Side-chain changes in a minibinder against an Entotheonella protein

The target is a luciferase-like domain-containing protein from Entotheonella.

Target sequence: MGVTGFDAEAIASARGYLAEGAAEAGRTLDDLDIWWIGLLNVGPDRQTAIDQLTFSLASYAHIIFRYTLEGKAVPPEVAAPLTQLVDQYQSRFHIQPGGVNPNAQMVEDLGLKAYLAERLAIAGPVETCLARLQELEQLGVHQIWSPIRFADKAPLMRAICEDLMPHLTP

Starting minibinder: GDPRFLVILDPDYEGDSPEVKQYWRRVVEWNLRFDPNLPERIEAAARAAAERGDDFELEAALAAYATYRQILEEQ

This is the structural model for those sequences.
Amino acid sequence: MGVTGFDAEAIASARGYLAEGAAEAGRTLDDLDIWWIGLLNVGPDRQTAIDQLTFSLASYAHIIFRYTLEGKAVPPEVAAPLTQLVDQYQSRFHIQPGGVNPNAQMVEDLGLKAYLAERLAIAGPVETCLARLQELEQLGVHQIWSPIRFADKAPLMRAICEDLMPHLTP
Amino acid sequence: GDPRFLVILDPDYEGDSPEVKQYWRRVVEWNLRFDPNLPERIEAAARAAAERGDDFELEAALAAYATYRQILEEQ
Repeated sequence: MGVTGFDAEAIASARGYLAEGAAEAGRTLDDLDIWWIGLLNVGPDRQTAIDQLTFSLASYAHIIFRYTLEGKAVPPEVAAPLTQLVDQYQSRFHIQPGGVNPNAQMVEDLGLKAYLAERLAIAGPVETCLARLQELEQLGVHQIWSPIRFADKAPLMRAICEDLMPHLTP
Repeated sequence: GDPRFLVILDPDYEGDSPEVKQYWRRVVEWNLRFDPNLPERIEAAARAAAERGDDFELEAALAAYATYRQILEEQ
């Protein structure tokens, strides 16, 4: 069972709905194999790590908000710009990491980058990423799927293998 | 206690450079030491996503499964 995003309110809401569904089948939340899907980028600082993800933030926002904002813990102040992003999304530039990406430009122009990064990404220097992973563990996020779609994957892969994995429980 | 781990997905592992493939091998081996049944769990997640019509989760699970399978076959 995959659940997209790392927002604490969205996580609590999703866990609540899944627990109710499990209870109706005579099960508990612990009986479910839940995968938390999101974005990961380790960089020299948080803003650089977020900036490199903007093309993916646009695509993930389209994926999770494209049918409705209802029940997705969307703050009222971002509802209109999120609706505009989804309505104007250009599928031919979906997950395009290089060059000009009009979906990434919309995230910038609509002022959505900070919100989407907080909701959908673990992004920053190593210590920030490790602290975020520990926080997510406290919220019940025990396993994460993170697709990597950068044009140059080597810096992130090196940071995962050399800087993150030694501090994670295998 | 429940273990914590990070499953990293590469939608285009076959096209990656040798350096990137070497890092992917380390990630996959690390995850498999933790859970040798991980490929079966990923396949089950893909099957369940298909039954629910969850195309996003299905694509993610299929990409993960393909990467794990290819790395294991290279061993």

All structures and all shifts in binding described here come from computation, not from experiment.

1. Asp10Glu + Arg26Tyr + Arg41Trp gives a large predicted loss against the starting design, which remains the reference. In the binder's second helix, Arg41 forms a salt bridge with target Asp33. Tryptophan keeps a hydrogen bond there and packs against the target's Trp35 and Trp145, but carries no charge. Loop residue 10 likewise gives up its salt bridge to target Lys153, while Tyr26 adds contact with target Met165. The lost charge pairs may outweigh the new packing.

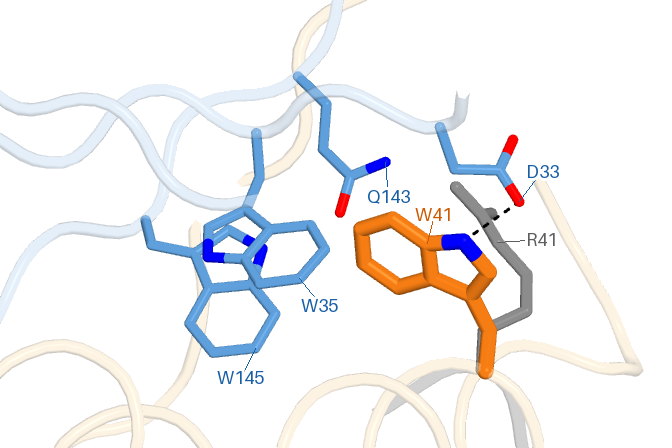
Arg41Trp beside target Asp33, Trp35, Gln143 and Trp145, with the old side chain gray, the new one orange and target residues blue. Each close-up shows one of several predicted models, with close polar atoms joined by dashes; the description keeps to bonds found in a majority of the models.

2. Glu57Met + Glu59Gln is predicted to be neutral and is not kept. In the third helix, Glu57 hydrogen-bonds to the backbone of target Gly2. Methionine cannot replace that bond but lies against the target's Trp35 and Trp145, so nonpolar contact may compensate. Binder residue 59 only grazes target Arg149 as glutamate and has no lasting partner as glutamine.

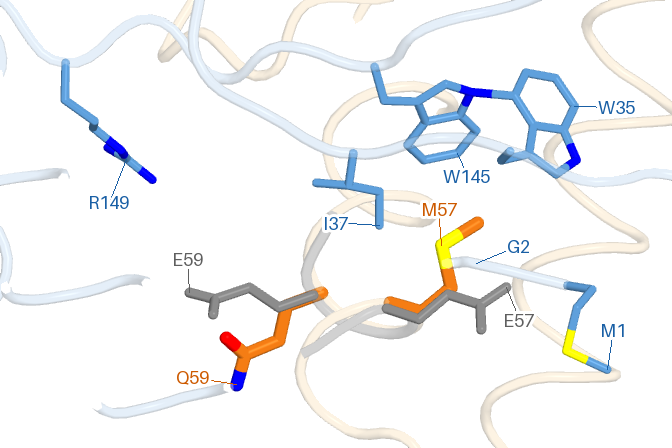
Glu57Met and Glu59Gln with target Met1, Gly2, Trp35, Trp145 and Arg149.

3. Leu9Phe + Arg41Asn + Arg52Glu ranks worse, and the reference stands. On the binder's strand, Phe9 preserves both leucine's packing along target Trp145 to Pro147 and its backbone hydrogen bonds. The visible damage is in the second helix, where the short Asn41 no longer reaches target Asp33, Trp35 or Gln143, and Glu52 leaves target Met1. These losses are the likelier cause, though the changes are not tested separately.

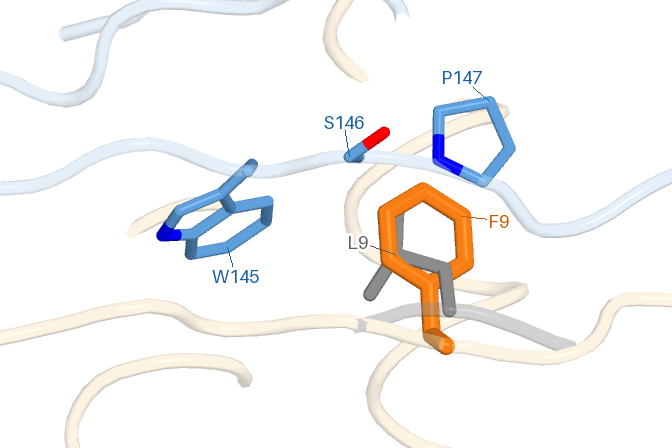
Leu9Phe against target Trp145, Ser146 and Pro147.

4. Trp30Met + Glu57Arg is expected to be a weaker binder and is set aside. From the first helix, the broad ring of Trp30 covers the target's Met165, Leu168 and Pro170. The slimmer methionine touches Cys161 and Met165 of the target but uncovers the other two. Arg57 reaches target Ile37, yet loses the hydrogen bond to the Gly2 backbone. Either change could account for the decline.

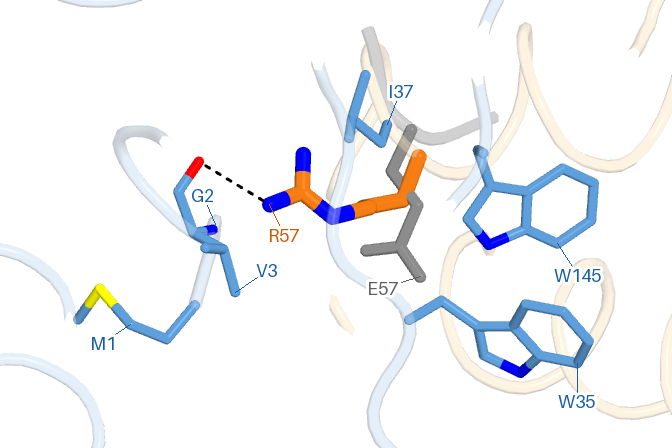
Glu57Arg near target Met1, Gly2, Trp35 and Ile37.

5. Phe34Ile + Arg52Leu + Ala61Lys is predicted to be deleterious, so the reference is unchanged. Ile34, in the first helix, still meets target Pro170, whereas Leu52 loses target Met1. Lys61, in the third helix, retains contact with target Trp145, but its neighbor Ala60 does not. A long, charged side chain may fit poorly where alanine lets a helix approach the ring closely, although the contacts single out no cause.

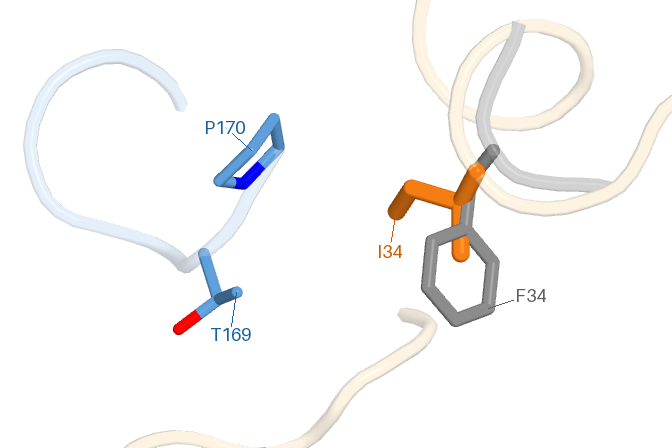
Phe34Ile beside target Thr169 and Pro170.

6. Arg41Ser + Glu57Asn brings a predicted loss and is dropped. Serine is too short to reach target Asp33, and Asn57 only brushes target Gly2 and Ile37, without the backbone hydrogen bond. The binder's Leu38 also leaves target Trp35, and its Ala60 and Ala61 leave target Trp145. Removing both polar anchors appears to loosen the second and third helices from this aromatic surface.

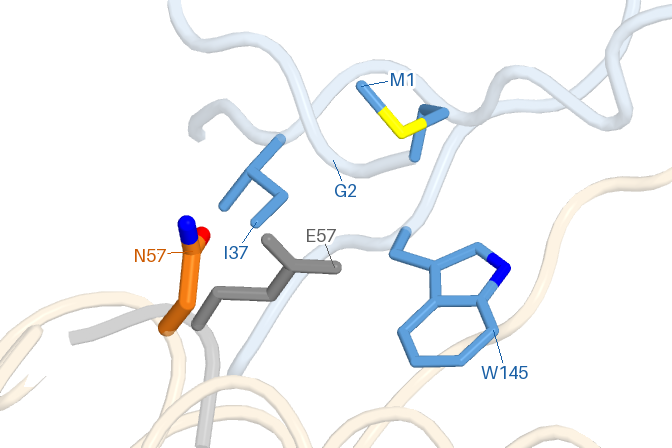
Glu57Asn with target Met1, Gly2, Ile37 and Trp145.

7. Ile8Met + Phe56Tyr ranks level with the reference and does not replace it. On the strand, residue 8 trades the target's Ile148 and Ile160 for Trp145. In the third helix, Tyr56 keeps an aromatic ring against target Ile37, Tyr60 and Ile63, losing Thr4 but adding a hydrogen bond to that target tyrosine. Both changes may be tolerated, or their effects may cancel.

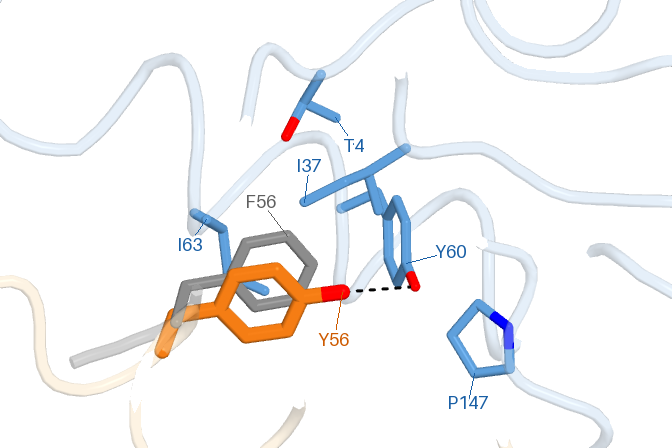
Phe56Tyr among target Thr4, Ile37, Tyr60 and Ile63.

8. Pro3Asn + Val7Ala leaves predicted binding about the same and is not adopted. Binder residue 3 lies in a loop and touches the target only lightly in either form. On the strand, Ala7 still contacts target Trp35 and Trp145 and keeps its backbone bond to target Ile144, though the one to Ser146 goes. Valine's branched side chain therefore seems dispensable here.

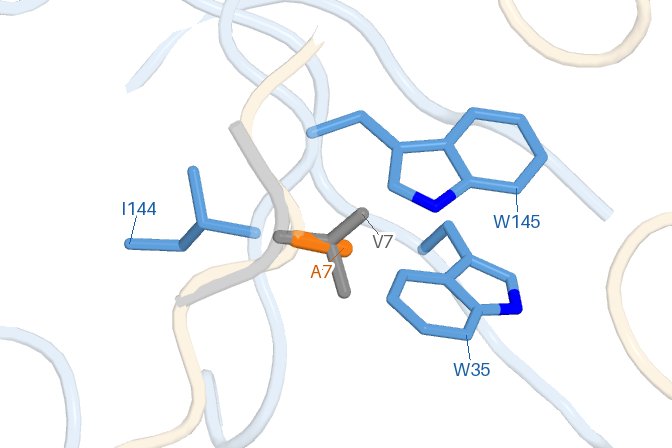
Val7Ala next to target Trp35, Ile144 and Trp145.

9. Phe5Leu + Pro11Glu + Trp24Leu yields a predicted gain and becomes the reference. In the loop after the strand, Pro11 merely rests against target Arg149, whereas glutamate forms a salt bridge with it. Leu5 gives up target Trp35 but adds a backbone hydrogen bond to target Ile144, extending the strand pairing. In the first helix, Leu24 holds target Met157 with less contact to Ile148. The new charge pair and backbone bond are plausible contributors, but no change can take sole credit.

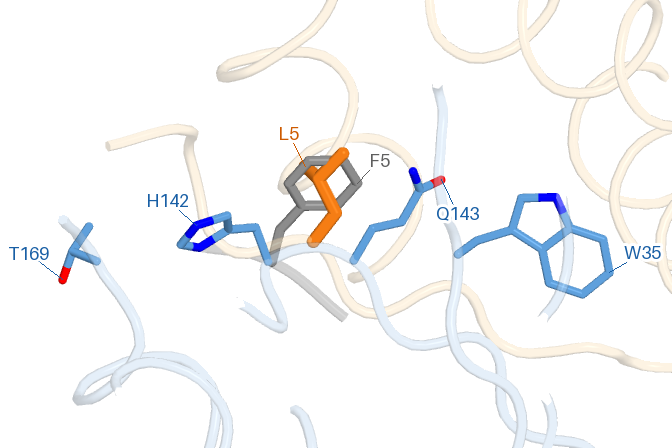
Phe5Leu near target Trp35, His142 and Gln143.

10. Leu5Ala + Ala60Ser is predicted to be neutral against this new reference and is not retained. Ala5 preserves the backbone bonds to target His142 and Ile144 and touches target Trp35 and Gln143, suggesting that this position works mainly through its main chain. Ser60 is nearly as small as alanine and stays against target Trp145.

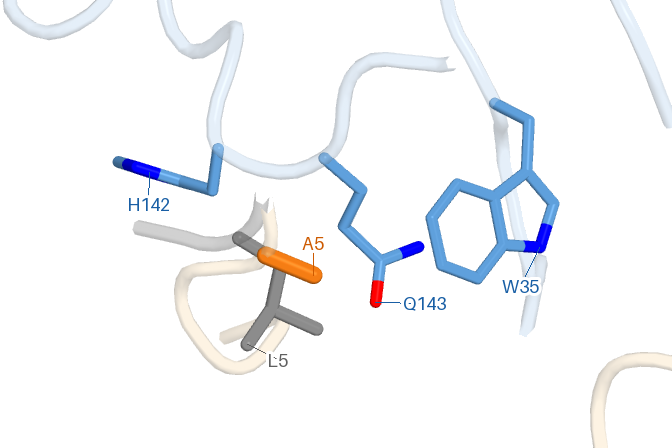
Leu5Ala with target Trp35, His142 and Gln143.

11. Val27Phe + Phe56Met + Ala61Asn ranks worse and is discarded. In the first helix, Phe27 extends valine's contact with target Met165 to Met157 and Ile160. The third helix, however, loses ground: Met56 keeps target Ile63 but not Ile37 or Tyr60, Asn61 scarcely reaches target Trp145, and Glu57 loses its bond to target Gly2. Any benefit from the added ring seems to be outweighed.

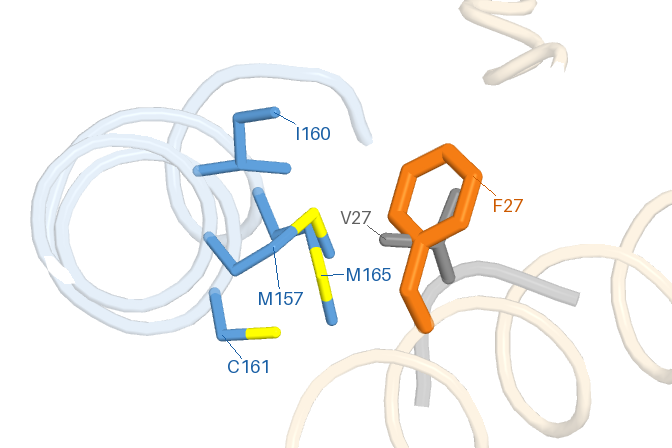
Val27Phe facing target Met157, Ile160, Cys161 and Met165.

12. Leu9Met + Arg26Phe makes no clear predicted difference, and the reference holds. Met9 reproduces leucine's packing on target Trp145 to Pro147, along with the backbone bonds to target Ser146 and Ile148. Phe26 lies against target Cys161 just as arginine does, which suggests that this contact needs no positive charge.

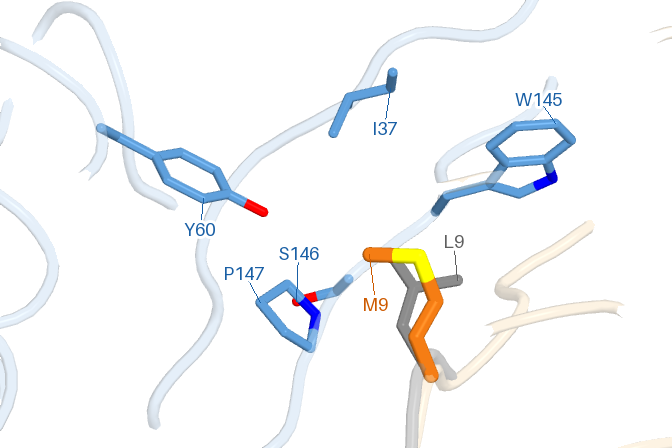
Leu9Met near target Tyr60, Trp145, Ser146 and Pro147.

13. Glu19Met + Val20Arg is expected to be a much weaker binder and is rejected. In the first helix, Val20 sits against the target's Lys153 and Ala154. Arginine puts a positive charge beside that lysine, and the salt bridge between binder Asp16 and target Lys153 disappears. Repulsion and crowding are the likely explanation. Residue 19 has little target contact to lose, although removing its negative charge could also contribute.

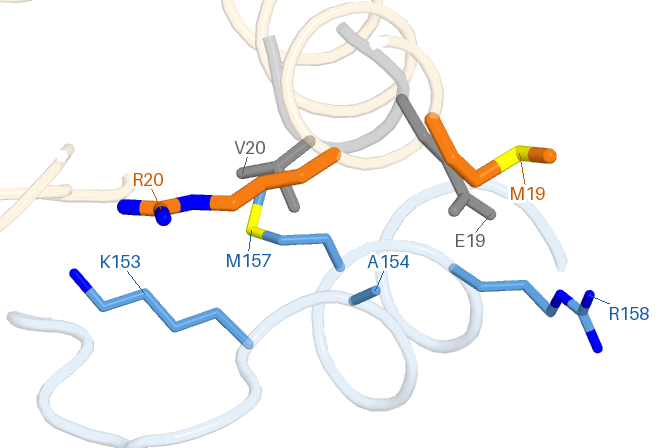
Val20Arg and Glu19Met with target Lys153, Ala154, Met157 and Arg158.

14. Arg4Leu + Phe34Arg is predicted to be beneficial and takes over as the reference. Just before the strand, Arg4 makes a salt bridge with target Glu137 and a hydrogen bond to target Gln134. Leucine gives these up but packs more widely, adding the target's Val141, His142 and Ile144 to Glu137 and Leu168. Arg34 maintains contact with target Pro170 and adds a hydrogen bond to the backbone of target Thr169. Better nonpolar fit at one site and a polar bond at the other may both help.

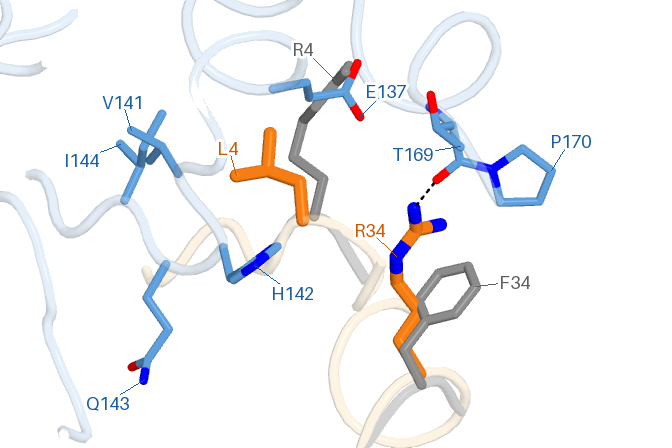
Arg4Leu and Phe34Arg with target Glu137, Val141, His142, Ile144, Thr169 and Pro170.

15. Arg34His + Ala45Lys + Ala64Leu shows a predicted loss and is not carried forward. The shorter His34 loses the bond to target Thr169 and the contact with Pro170. In the second helix, Lys45 spans target Trp35 and Trp145, while in the third, Leu64 meets target Trp145 as alanine does. The lost bond may matter, as may extra bulk beside the tryptophans.

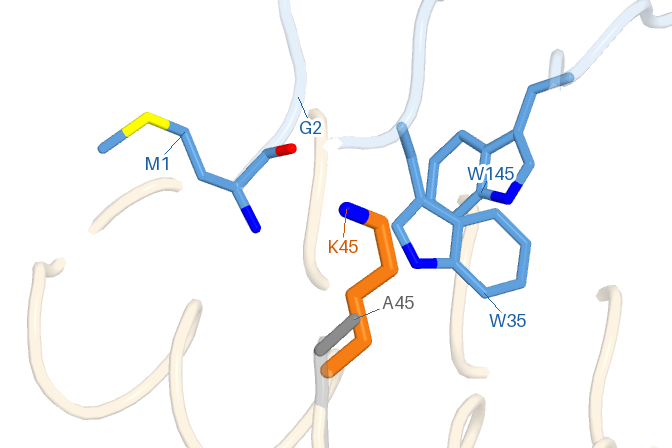
Ala45Lys near target Met1, Gly2, Trp35 and Trp145.

16. Pro3Asp + Glu19Gln + Glu57Asp ranks about the same, leaving the reference in place. Binder residues 3 and 19 remain at the fringe of the interface. Asp57, though shorter than glutamate, keeps the hydrogen bond to target Gly2 and the contact with target Trp35. Binder Arg34 loses its bond to target Thr169 without an evident penalty, so that bond alone is unlikely to explain candidates 14 and 15.

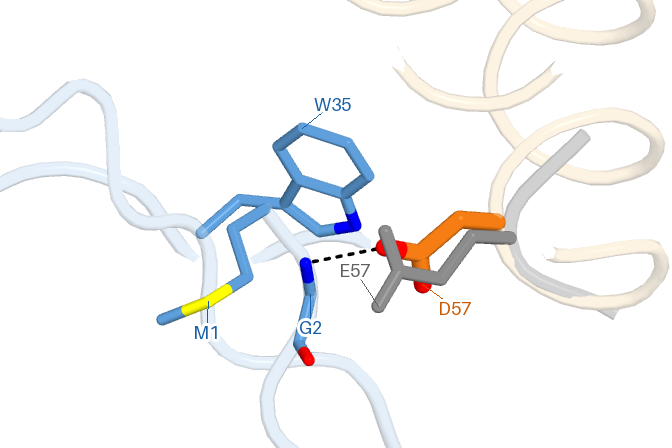
Glu57Asp beside target Met1, Gly2 and Trp35.

The best design is candidate 14, which carries Arg4Leu + Phe5Leu + Pro11Glu + Trp24Leu + Phe34Arg. It is predicted to bind far better than the starting design, and its interface is modelled with confidence.

Final minibinder: GDPLLLVILDEDYEGDSPEVKQYLRRVVEWNLRRDPNLPERIEAAARAAAERGDDFELEAALAAYATYRQILEEQ

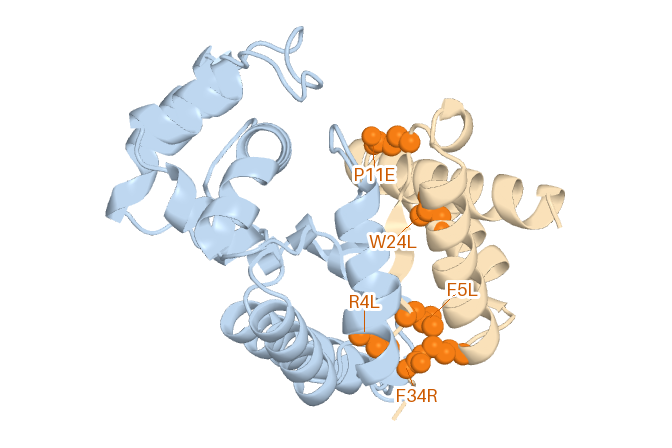
The final complex, with the target pale blue, the binder pale orange and side chains that differ from the start as orange spheres.

The predictions favor a binder whose residues 5 to 9 pair, backbone to backbone, with target His142 to Ile148. Side chains there have some latitude, with alanine tolerated at binder position 5 or 7 and methionine at 9. Just before this strand, leucine at 4 suits the nonpolar patch formed by target Val141, Ile144 and Leu168.

After the strand, the favored designs offer acidic side chains at 10, 11 and 16 to target Lys153 and Arg149, with a compact nonpolar residue at 20. The first helix covers target Met157 to Pro170 with Tyr23, Leu24, Val27 and Trp30, followed by Arg34. The other helices supply Arg41 for target Asp33, an aromatic ring at 56 for target Ile37, Tyr60 and Ile63, and small residues at 45, 60, 61 and 64 against target Trp35 and Trp145. Position 57 accepts an acid that bonds to the target backbone, or a methionine.

Since every candidate combines changes, the warnings are inferences. The predictions argue against placing positive charge beside target Lys153, removing Arg41, replacing the rings at binder positions 30 and 56 with methionine, and enlarging the alanines at 45 and 61.